Researcher: The antibody Fv covers a patch of strands and loops on the N-terminal domain of a bacterial DsbD protein, where acidic side chains border aromatic and other nonpolar ones.

The target sequence is: MFLMEPFKFYLVVISFYAFAFSASAEEVFTSAVPLEADKAFVIDHMVTGPNEVVVRWQISENYYLYKKKFIFSSKDFYIEDVNFPAGAVKFDEFFGLSEIYYNVMETTLQISPKISGITMGILEVAYQGCWEGGVCYPLARKSLQIRDL

The starting Fv is: VH: DVQLQESGPSLVKPSQTLSLTCSVTGDSVTSGFWSWIRKFPGNRLEYMGYVDKSGKAYYNPSLKSRISITRDTSKNQYYLDLNSVTTEDTATYYCANAALRYWGQGTLVTVSA VL: DIVLTQSPATLSVTPGNSVSLSCRASQSVVFGPHWYQQKSHESPRLLIKYVTTLASGIPSRFSGSGSGTDFTLSINSVETEDFGMYFCQQWSPSSVTFGGGTKLEIK

This is the structural model for those sequences.
Amino acid sequence: MFLMEPFKFYLVVISFYAFAFSASAEEVFTSAVPLEADKAFVIDHMVTGPNEVVVRWQISENYYLYKKKFIFSSKDFYIEDVNFPAGAVKFDEFFGLSEIYYNVMETTLQISPKISGITMGILEVAYQGCWEGGVCYPLARKSLQIRDL
Amino acid sequence: DVQLQESGPSLVKPSQTLSLTCSVTGDSVTSGFWSWIRKFPGNRLEYMGYVDKSGKAYYNPSLKSRISITRDTSKNQYYLDLNSVTTEDTATYYCANAALRYWGQGTLVTVSA
Amino acid sequence: DIVLTQSPATLSVTPGNSVSLSCRASQSVVFGPHWYQQKSHESPRLLIKYVTTLASGIPSRFSGSGSGTDFTLSINSVETEDFGMYFCQQWSPSSVTFGGGTKLEIK
Repeated sequence: MFLMEPFKFYLVVISFYAFAFSASAEEVFTSAVPLEADKAFVIDHMVTGPNEVVVRWQISENYYLYKKKFIFSSKDFYIEDVNFPAGAVKFDEFFGLSEIYYNVMETTLQISPKISGITMGILEVAYQGCWEGGVCYPLARKSLQIRDL
Repeated sequence: DVQLQESGPSLVKPSQTLSLTCSVTGDSVTSGFWSWIRKFPGNRLEYMGYVDKSGKAYYNPSLKSRISITRDTSKNQYYLDLNSVTTEDTATYYCANAALRYWGQGTLVTVSA
Repeated sequence: DIVLTQSPATLSVTPGNSVSLSCRASQSVVFGPHWYQQKSHESPRLLIKYVTTLASGIPSRFSGSGSGTDFTLSINSVETEDFGMYFCQQWSPSSVTFGGGTKLEIK
């Protein structure tokens, strides 16, 4: 059985592993201004099944998006359903009492081509958010390319 | 109602550290974003930086290596430290929330030999 | 950085008359400008946010307008309590900047 001799080298590997967890503190100087909209709110999308698209926002720390400001439209697709997750309740001076998202927001859309057999087109999305320090962005608009529905 | 009040020395010598305190009442220092602003002679205003709800600070790049904004949640206060001051740091210093809606009354700090 | 240039530096007006204060940006402004009033021995007070939105508790004689790079604070029928300094302010991805101010004084 090869069990006794080669397995002793495993302890050396563990030593390297422990070495990798030593991290030094790193000072980060970030400007005291809001991020550019596309850095504060990073949007992506993916076709996840027949007639199904997931749209995802990565939301920077100290930023949030309003649930009620998400608007989907398309000249190429019928939008049959949009599934929003539950958000958090927040009062702010811009829209008052609102439902909002932090960190990550994913919504699942059920869509179908307006023209049978067409597998590509454009999904338009609008969204709006704020920096939690009290600065709110104008409504953002993006065109999402759907290539292989 | 949120109120902010600055305190600290009115005179600081060149090369020393300018240290100011802002006392927050009517809100918790942990539930808001809190900033420092200064107004130079001649009415030029400069946003110096802020501290967020978690205590992480964000600074104007022009002050990068000299500025520190910290807080003490038990005293409901936050602080400005500005290192290595010169006469060009003579200004009225304000504490405010980060969005600049609520301001303290301001405190004049003179940097002079 | 976006430079905000306010004009005139000083504006003399008789109470009851209307005035307009100019704020010009070196490039298009995304967040604001906002307008502040600072009277003698007082802290700044927010008047207008996001070009046109009147802040809570501010009299309706104050209004804001403009777009692109040219912005205006208007005071309809100036009252004696309105004399003081006025600043415009903006947020950009690279900086927070203020205008140099306009002093509104009695004529």

What holds the pair together?

Modeller: Every structure and outcome here is a computational prediction, with nothing measured. Numbering runs sequentially along each chain. Heavy-chain Phe33 and Tyr50 and light-chain Trp91 gather around target Trp131. Heavy-chain Tyr59 pairs backbone to backbone with target Thr30 and Ala32, while light-chain Phe31 and Tyr50 meet the strand carrying target Cys136.

Researcher: The opening round puts arginine in place of heavy-chain Lys56, in CDR-H2. What happens?

Modeller: It scores about level with the parent sequence. Lysine only grazes target Glu61, whereas arginine forms a salt bridge with it. Lost packing, including heavy-chain Tyr58 against target Ala32, may offset that gain. Lysine stays.

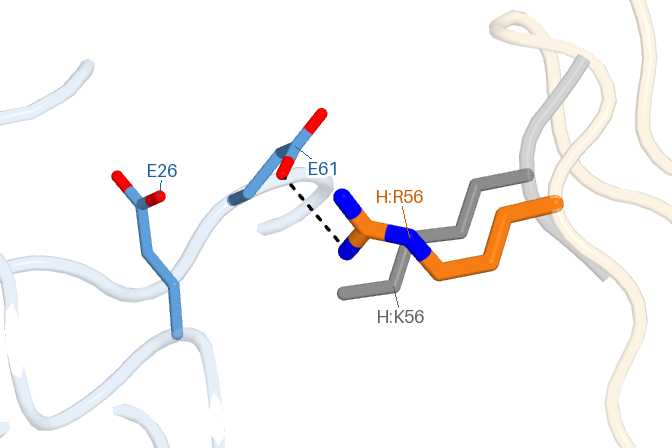
Arginine in place of heavy-chain Lys56 near target Glu26 and Glu61, with the old side chain gray, the new one orange and target residues blue. These views use one predicted model apiece and draw its polar contacts as dashes; the text follows the consensus of the predictions, so the two can differ.

Researcher: What about valine in place of light-chain Phe31, in CDR-L1, with isoleucine in place of light-chain Trp91, in CDR-L3?

Modeller: The pair underperforms in silico and is dropped. The phenylalanine lies against target Val135, Cys136 and Tyr137, and the tryptophan against target Pro34, Trp131 and Val135. The mutant has no reliable pose. Smaller, branched side chains may leave this nonpolar surface poorly covered, but neither mutation can be singled out.

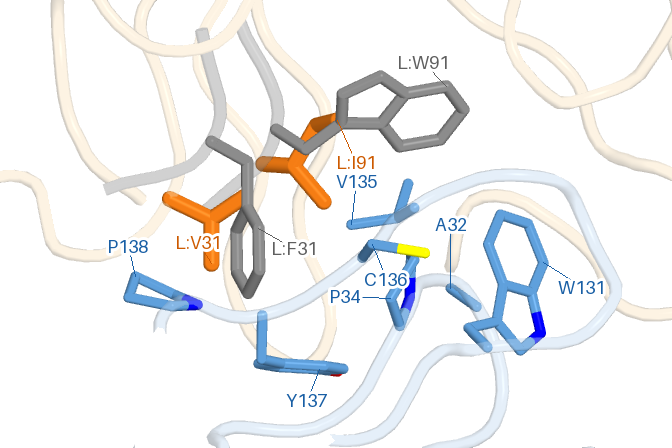
Valine in place of light-chain Phe31 and isoleucine in place of light-chain Trp91, with target Pro34, Trp131 and Val135 to Pro138.

Researcher: And valine in place of light-chain Ser95, in CDR-L3?

Modeller: That is expected to help, and it joins the parent sequence. Either residue only brushes target Val33, so direct contact explains little. Elsewhere, heavy-chain Tyr50 gains packing on target Val33 and a hydrogen bond to the target Ala32 backbone, and light-chain Phe31 reaches target Pro34. The effect may be indirect, through how the loop sits.

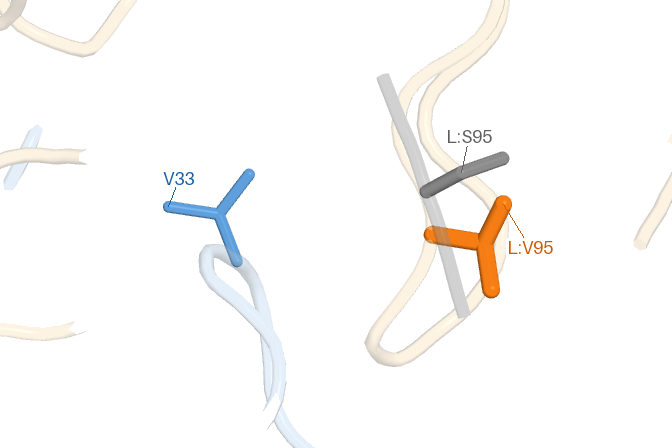
Valine in place of light-chain Ser95, beside target Val33.

Researcher: How does methionine in place of light-chain Phe31 fare?

Modeller: It scores above the parent sequence and is carried forward. Methionine keeps the ring's contacts with target Pro34, Val135 and Tyr137 but gives up Cys136 and Pro138. The shrinking footprint doesn't explain the gain, though a long, flexible nonpolar side chain may fit this surface more comfortably.

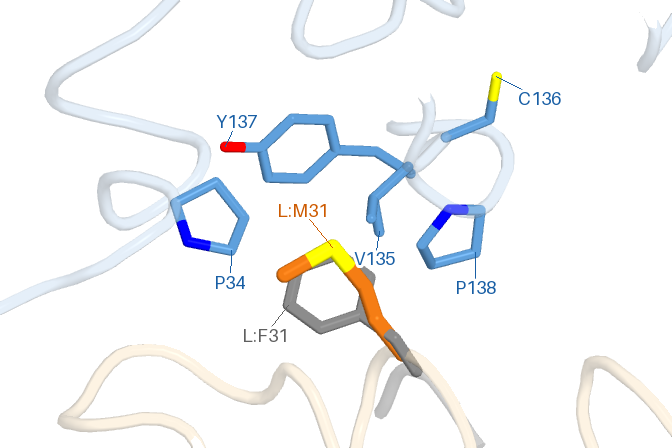
Methionine in place of light-chain Phe31, with target Pro34 and Val135 to Pro138.

Researcher: On this background, what does arginine in place of heavy-chain Lys56 do?

Modeller: Again it makes no appreciable predicted difference. Lysine now rests against target Val28, and arginine trades that for the salt bridge to target Glu61. Charge pairs must compete with water, which may be why this one adds nothing. Lysine remains.

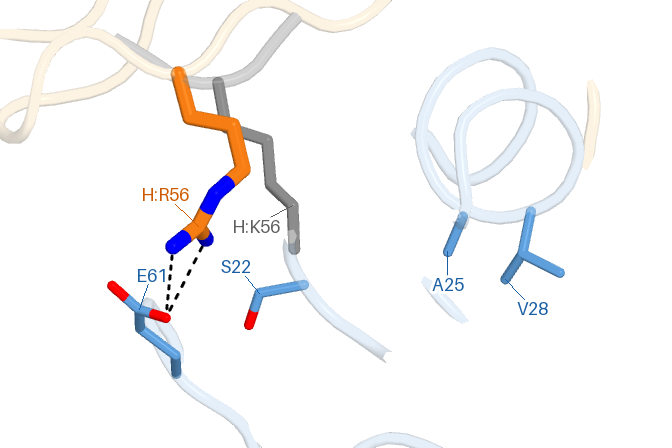
Arginine in place of heavy-chain Lys56, with target Ser22, Ala25, Val28 and Glu61.

Researcher: Next comes glycine in place of light-chain Val95.

Modeller: It outperforms the parent sequence in silico by a wide margin and is kept. Both residues make a backbone hydrogen bond with target Ser31. Elsewhere, heavy-chain Tyr47 gains target Val33 and heavy-chain Lys56 forms a salt bridge with target Glu26, although heavy-chain Tyr58 loses its hydrogen bond to target Asn62. Glycine's backbone freedom may let the interface settle. Size alone can't be the rule, since valine scores above serine.

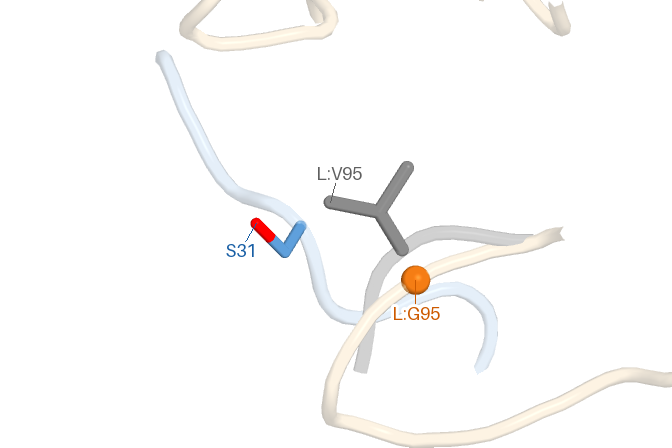
Glycine in place of light-chain Val95, beside target Ser31.

Researcher: What about isoleucine in place of heavy-chain Arg101, in CDR-H3, plus serine in place of light-chain Pro93, in CDR-L3?

Modeller: Together they are expected to help, and both enter the parent sequence. Isoleucine gives up arginine's salt bridge and hardly reaches target Glu93. Serine keeps proline's backbone hydrogen bond with target Ala32 and its packing on Glu36, loses Leu35, and adds a backbone bond with Pro34. Heavy-chain Tyr58 also regains its bond to target Asn62. Releasing proline's constraint may favor backbone pairing, but the credit belongs to the pair.

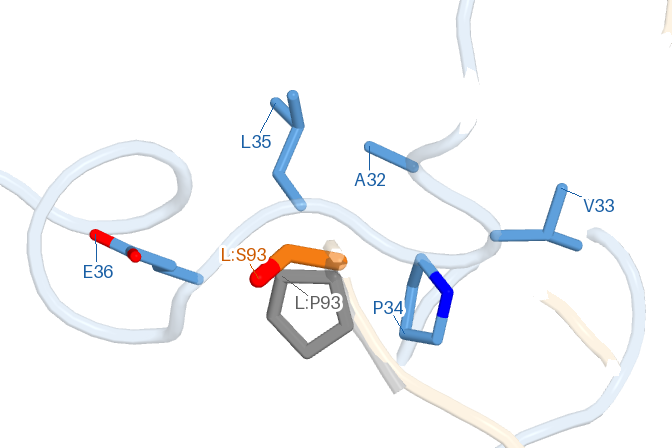
Serine in place of light-chain Pro93, along target Ala32 to Glu36.

Researcher: And threonine in place of light-chain Ser93?

Modeller: It scores far below the parent sequence, so serine stays. The backbone bond with target Ala32 and the contact with Glu36 survive, but the bond with Pro34 and the packing on Ala32 disappear. Threonine's extra methyl branches next to the backbone, which probably hinders close pairing.

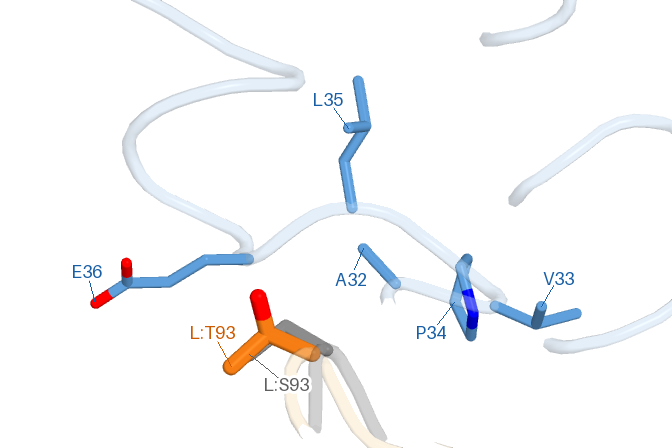
Threonine in place of light-chain Ser93, along target Ala32 to Glu36.

Researcher: This round combines arginine in place of heavy-chain Tyr59, in CDR-H2, with leucine in place of light-chain Ser94, in CDR-L3.

Modeller: The combination is expected to hurt badly and is set aside. Tyrosine packs against target Glu27 and Phe29 and pairs with the backbone of Val28 and Thr30. Arginine merely rests on target Val28, and the pose shifts. Leucine brushes target Ala32 much as serine brushes Ser31. Lost strand pairing is a plausible cause, though either mutation could be responsible.

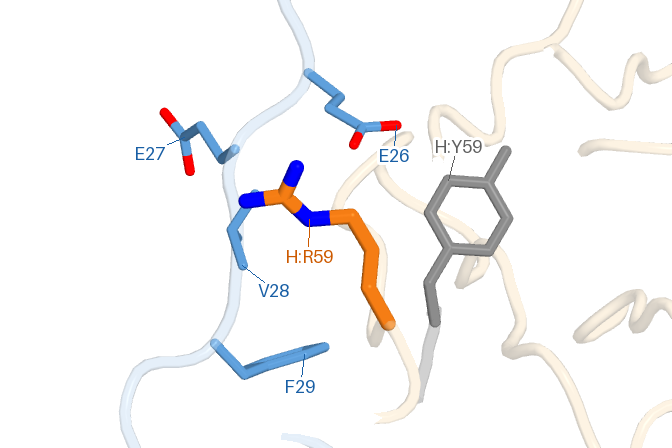
Arginine in place of heavy-chain Tyr59, along target Glu26 to Phe29.

Researcher: How about serine in place of heavy-chain Ala57, also in CDR-H2?

Modeller: It scores about the same, and alanine is retained. Both residues make backbone hydrogen bonds with target Glu26 and Val28. Since the main chain supplies those contacts, either small side chain seems to serve.

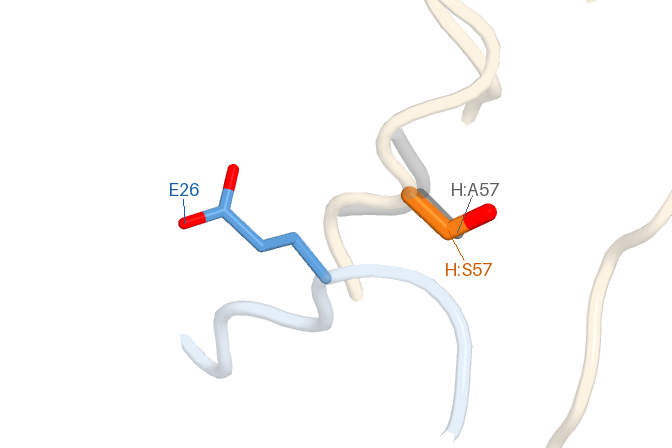
Serine in place of heavy-chain Ala57, beside target Glu26.

Researcher: What does arginine in place of light-chain Lys49, in the framework, do?

Modeller: It is expected neither to help nor to hurt, and the parent sequence stands. Lysine skims target Glu93, while arginine donates a hydrogen bond to the backbone of target Gly134. That bond may simply replace one to water.

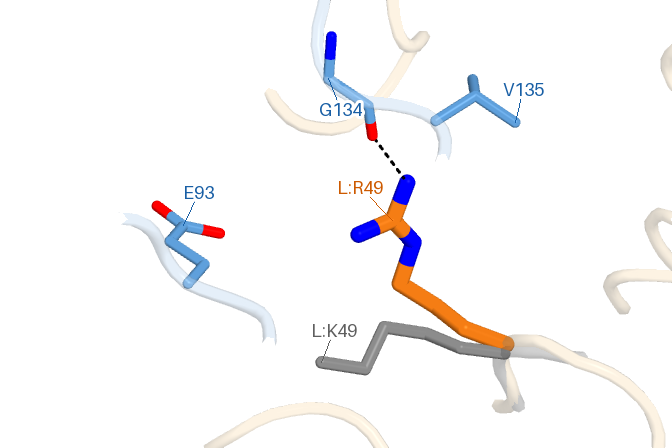
Arginine in place of light-chain Lys49, with target Glu93, Gly134 and Val135.

Researcher: And phenylalanine in place of heavy-chain Ile101?

Modeller: It underperforms sharply in silico, so isoleucine remains. Isoleucine makes only glancing contact with target Glu93, and phenylalanine does little more, grazing Glu93 and Gly134. However, the pose shifts, and heavy-chain Tyr47 and Tyr50 lose target Val33. The broad, rigid ring may be hard to accommodate without moving the Fv.

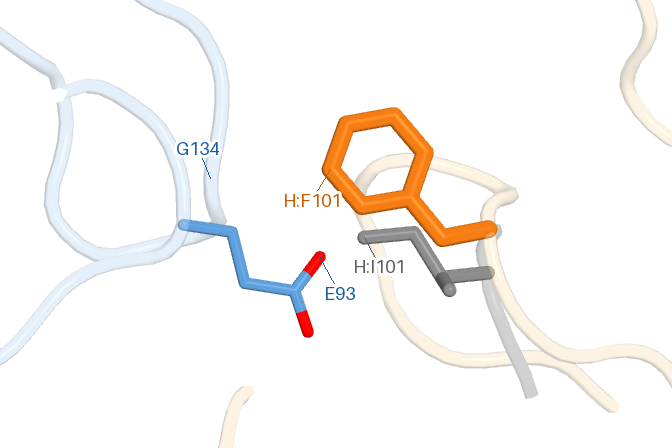
Phenylalanine in place of heavy-chain Ile101, with target Glu93 and Gly134.

Researcher: What about tyrosine in place of heavy-chain Phe33, in CDR-H1, with methionine in place of light-chain Ser94?

Modeller: They score far below the parent sequence and are discarded. Phenylalanine packs against target Asn62, Trp131, Glu132 and Gly133. Tyrosine hydrogen-bonds to target Asn62 but loses Trp131, perhaps because its hydroxyl repositions the ring. Methionine loses serine's faint contact with target Ser31. Both rounds that enlarge light-chain Ser94 fare poorly, but neither isolates that mutation.

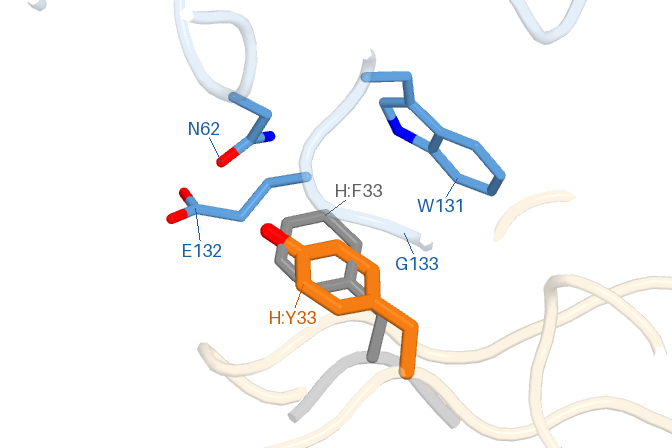
Tyrosine in place of heavy-chain Phe33, with target Asn62 and Trp131 to Gly133.

Researcher: Now take phenylalanine in place of light-chain Tyr50, in CDR-L2.

Modeller: This is expected to hurt greatly, and tyrosine is kept. Tyrosine packs against target Phe94 and Cys136 and hydrogen-bonds to the Cys136 backbone. Without the hydroxyl, that bond is gone, the pose shifts and the ring lies against target Val135, Tyr137 and Pro138. The hydroxyl likely holds this side of the Fv in register.

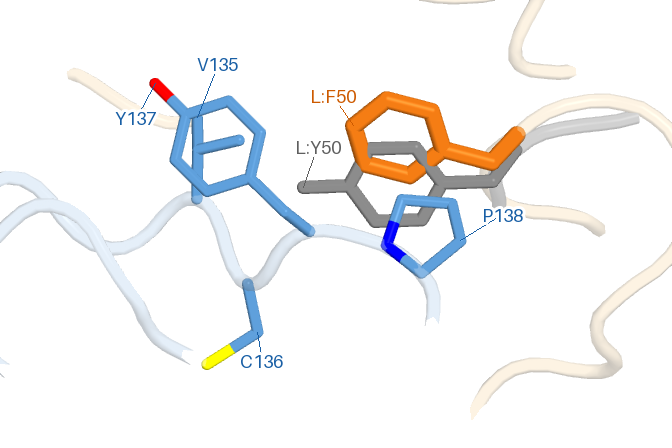
Phenylalanine in place of light-chain Tyr50, with the old binder laid onto the new pose beside target Val135 to Pro138.

Researcher: What about histidine in place of heavy-chain Tyr58, in CDR-H2, with valine in place of heavy-chain Ala98, in CDR-H3?

Modeller: The pair underperforms heavily in silico and is not adopted. The tyrosine rests on target Val28 and hydrogen-bonds to Asn62, and the alanine sits against target Trp131. No dependable pose emerges for the mutant. Histidine could be too short, or valine too bulky, but their effects can't be separated.

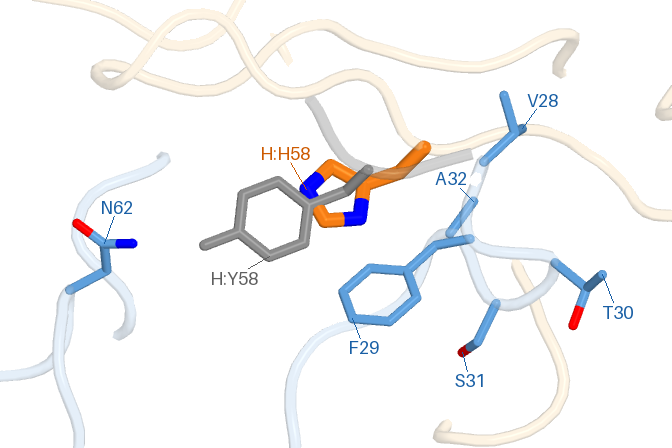
Histidine in place of heavy-chain Tyr58, with target Val28 to Ala32 and Asn62.

Researcher: Which design comes out best overall?

Modeller: The one with light-chain Met31, Ser93 and Gly95 and heavy-chain Ile101. It scores far above the start, with a confidently predicted interface.

Its sequence is: VH: DVQLQESGPSLVKPSQTLSLTCSVTGDSVTSGFWSWIRKFPGNRLEYMGYVDKSGKAYYNPSLKSRISITRDTSKNQYYLDLNSVTTEDTATYYCANAALIYWGQGTLVTVSA VL: DIVLTQSPATLSVTPGNSVSLSCRASQSVVMGPHWYQQKSHESPRLLIKYVTTLASGIPSRFSGSGSGTDFTLSINSVETEDFGMYFCQQWSSSGVTFGGGTKLEIK

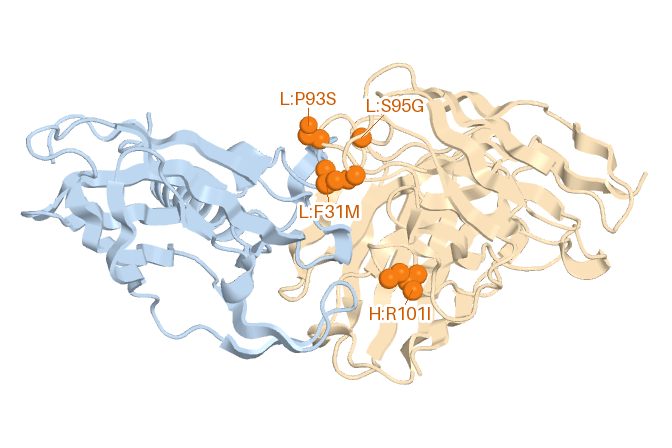
The whole final complex, with the target pale blue, the binder pale orange and side chains that differ from the start as orange spheres.

Researcher: So what does this target want from a binder?

Modeller: The predictions favor backbone pairing along target Glu26 to Pro34, through heavy-chain Ala57 and Tyr59 and light-chain Ser92, Ser93 and Gly95. That suits a small, unbranched residue at light-chain 93 and glycine at light-chain 95. They also favor nonpolar cover for target Val33, Trp131 and Val135, supplied by heavy-chain Phe33, Tyr47, Tyr50 and Ala98 and light-chain Trp91 and Met31. Light-chain 50 calls for tyrosine, whose hydroxyl reaches the target Cys136 backbone.

Exchanging lysine for arginine at heavy-chain 56 or light-chain 49 brings no predicted gain. The clearest things to avoid are threonine at light-chain 93 and phenylalanine at heavy-chain 101 or light-chain 50. Enlarging light-chain Ser94 or heavy-chain Ala98, shrinking light-chain Trp91, and replacing heavy-chain Phe33, Tyr58 or Tyr59 also look risky, though that evidence comes only from paired mutations.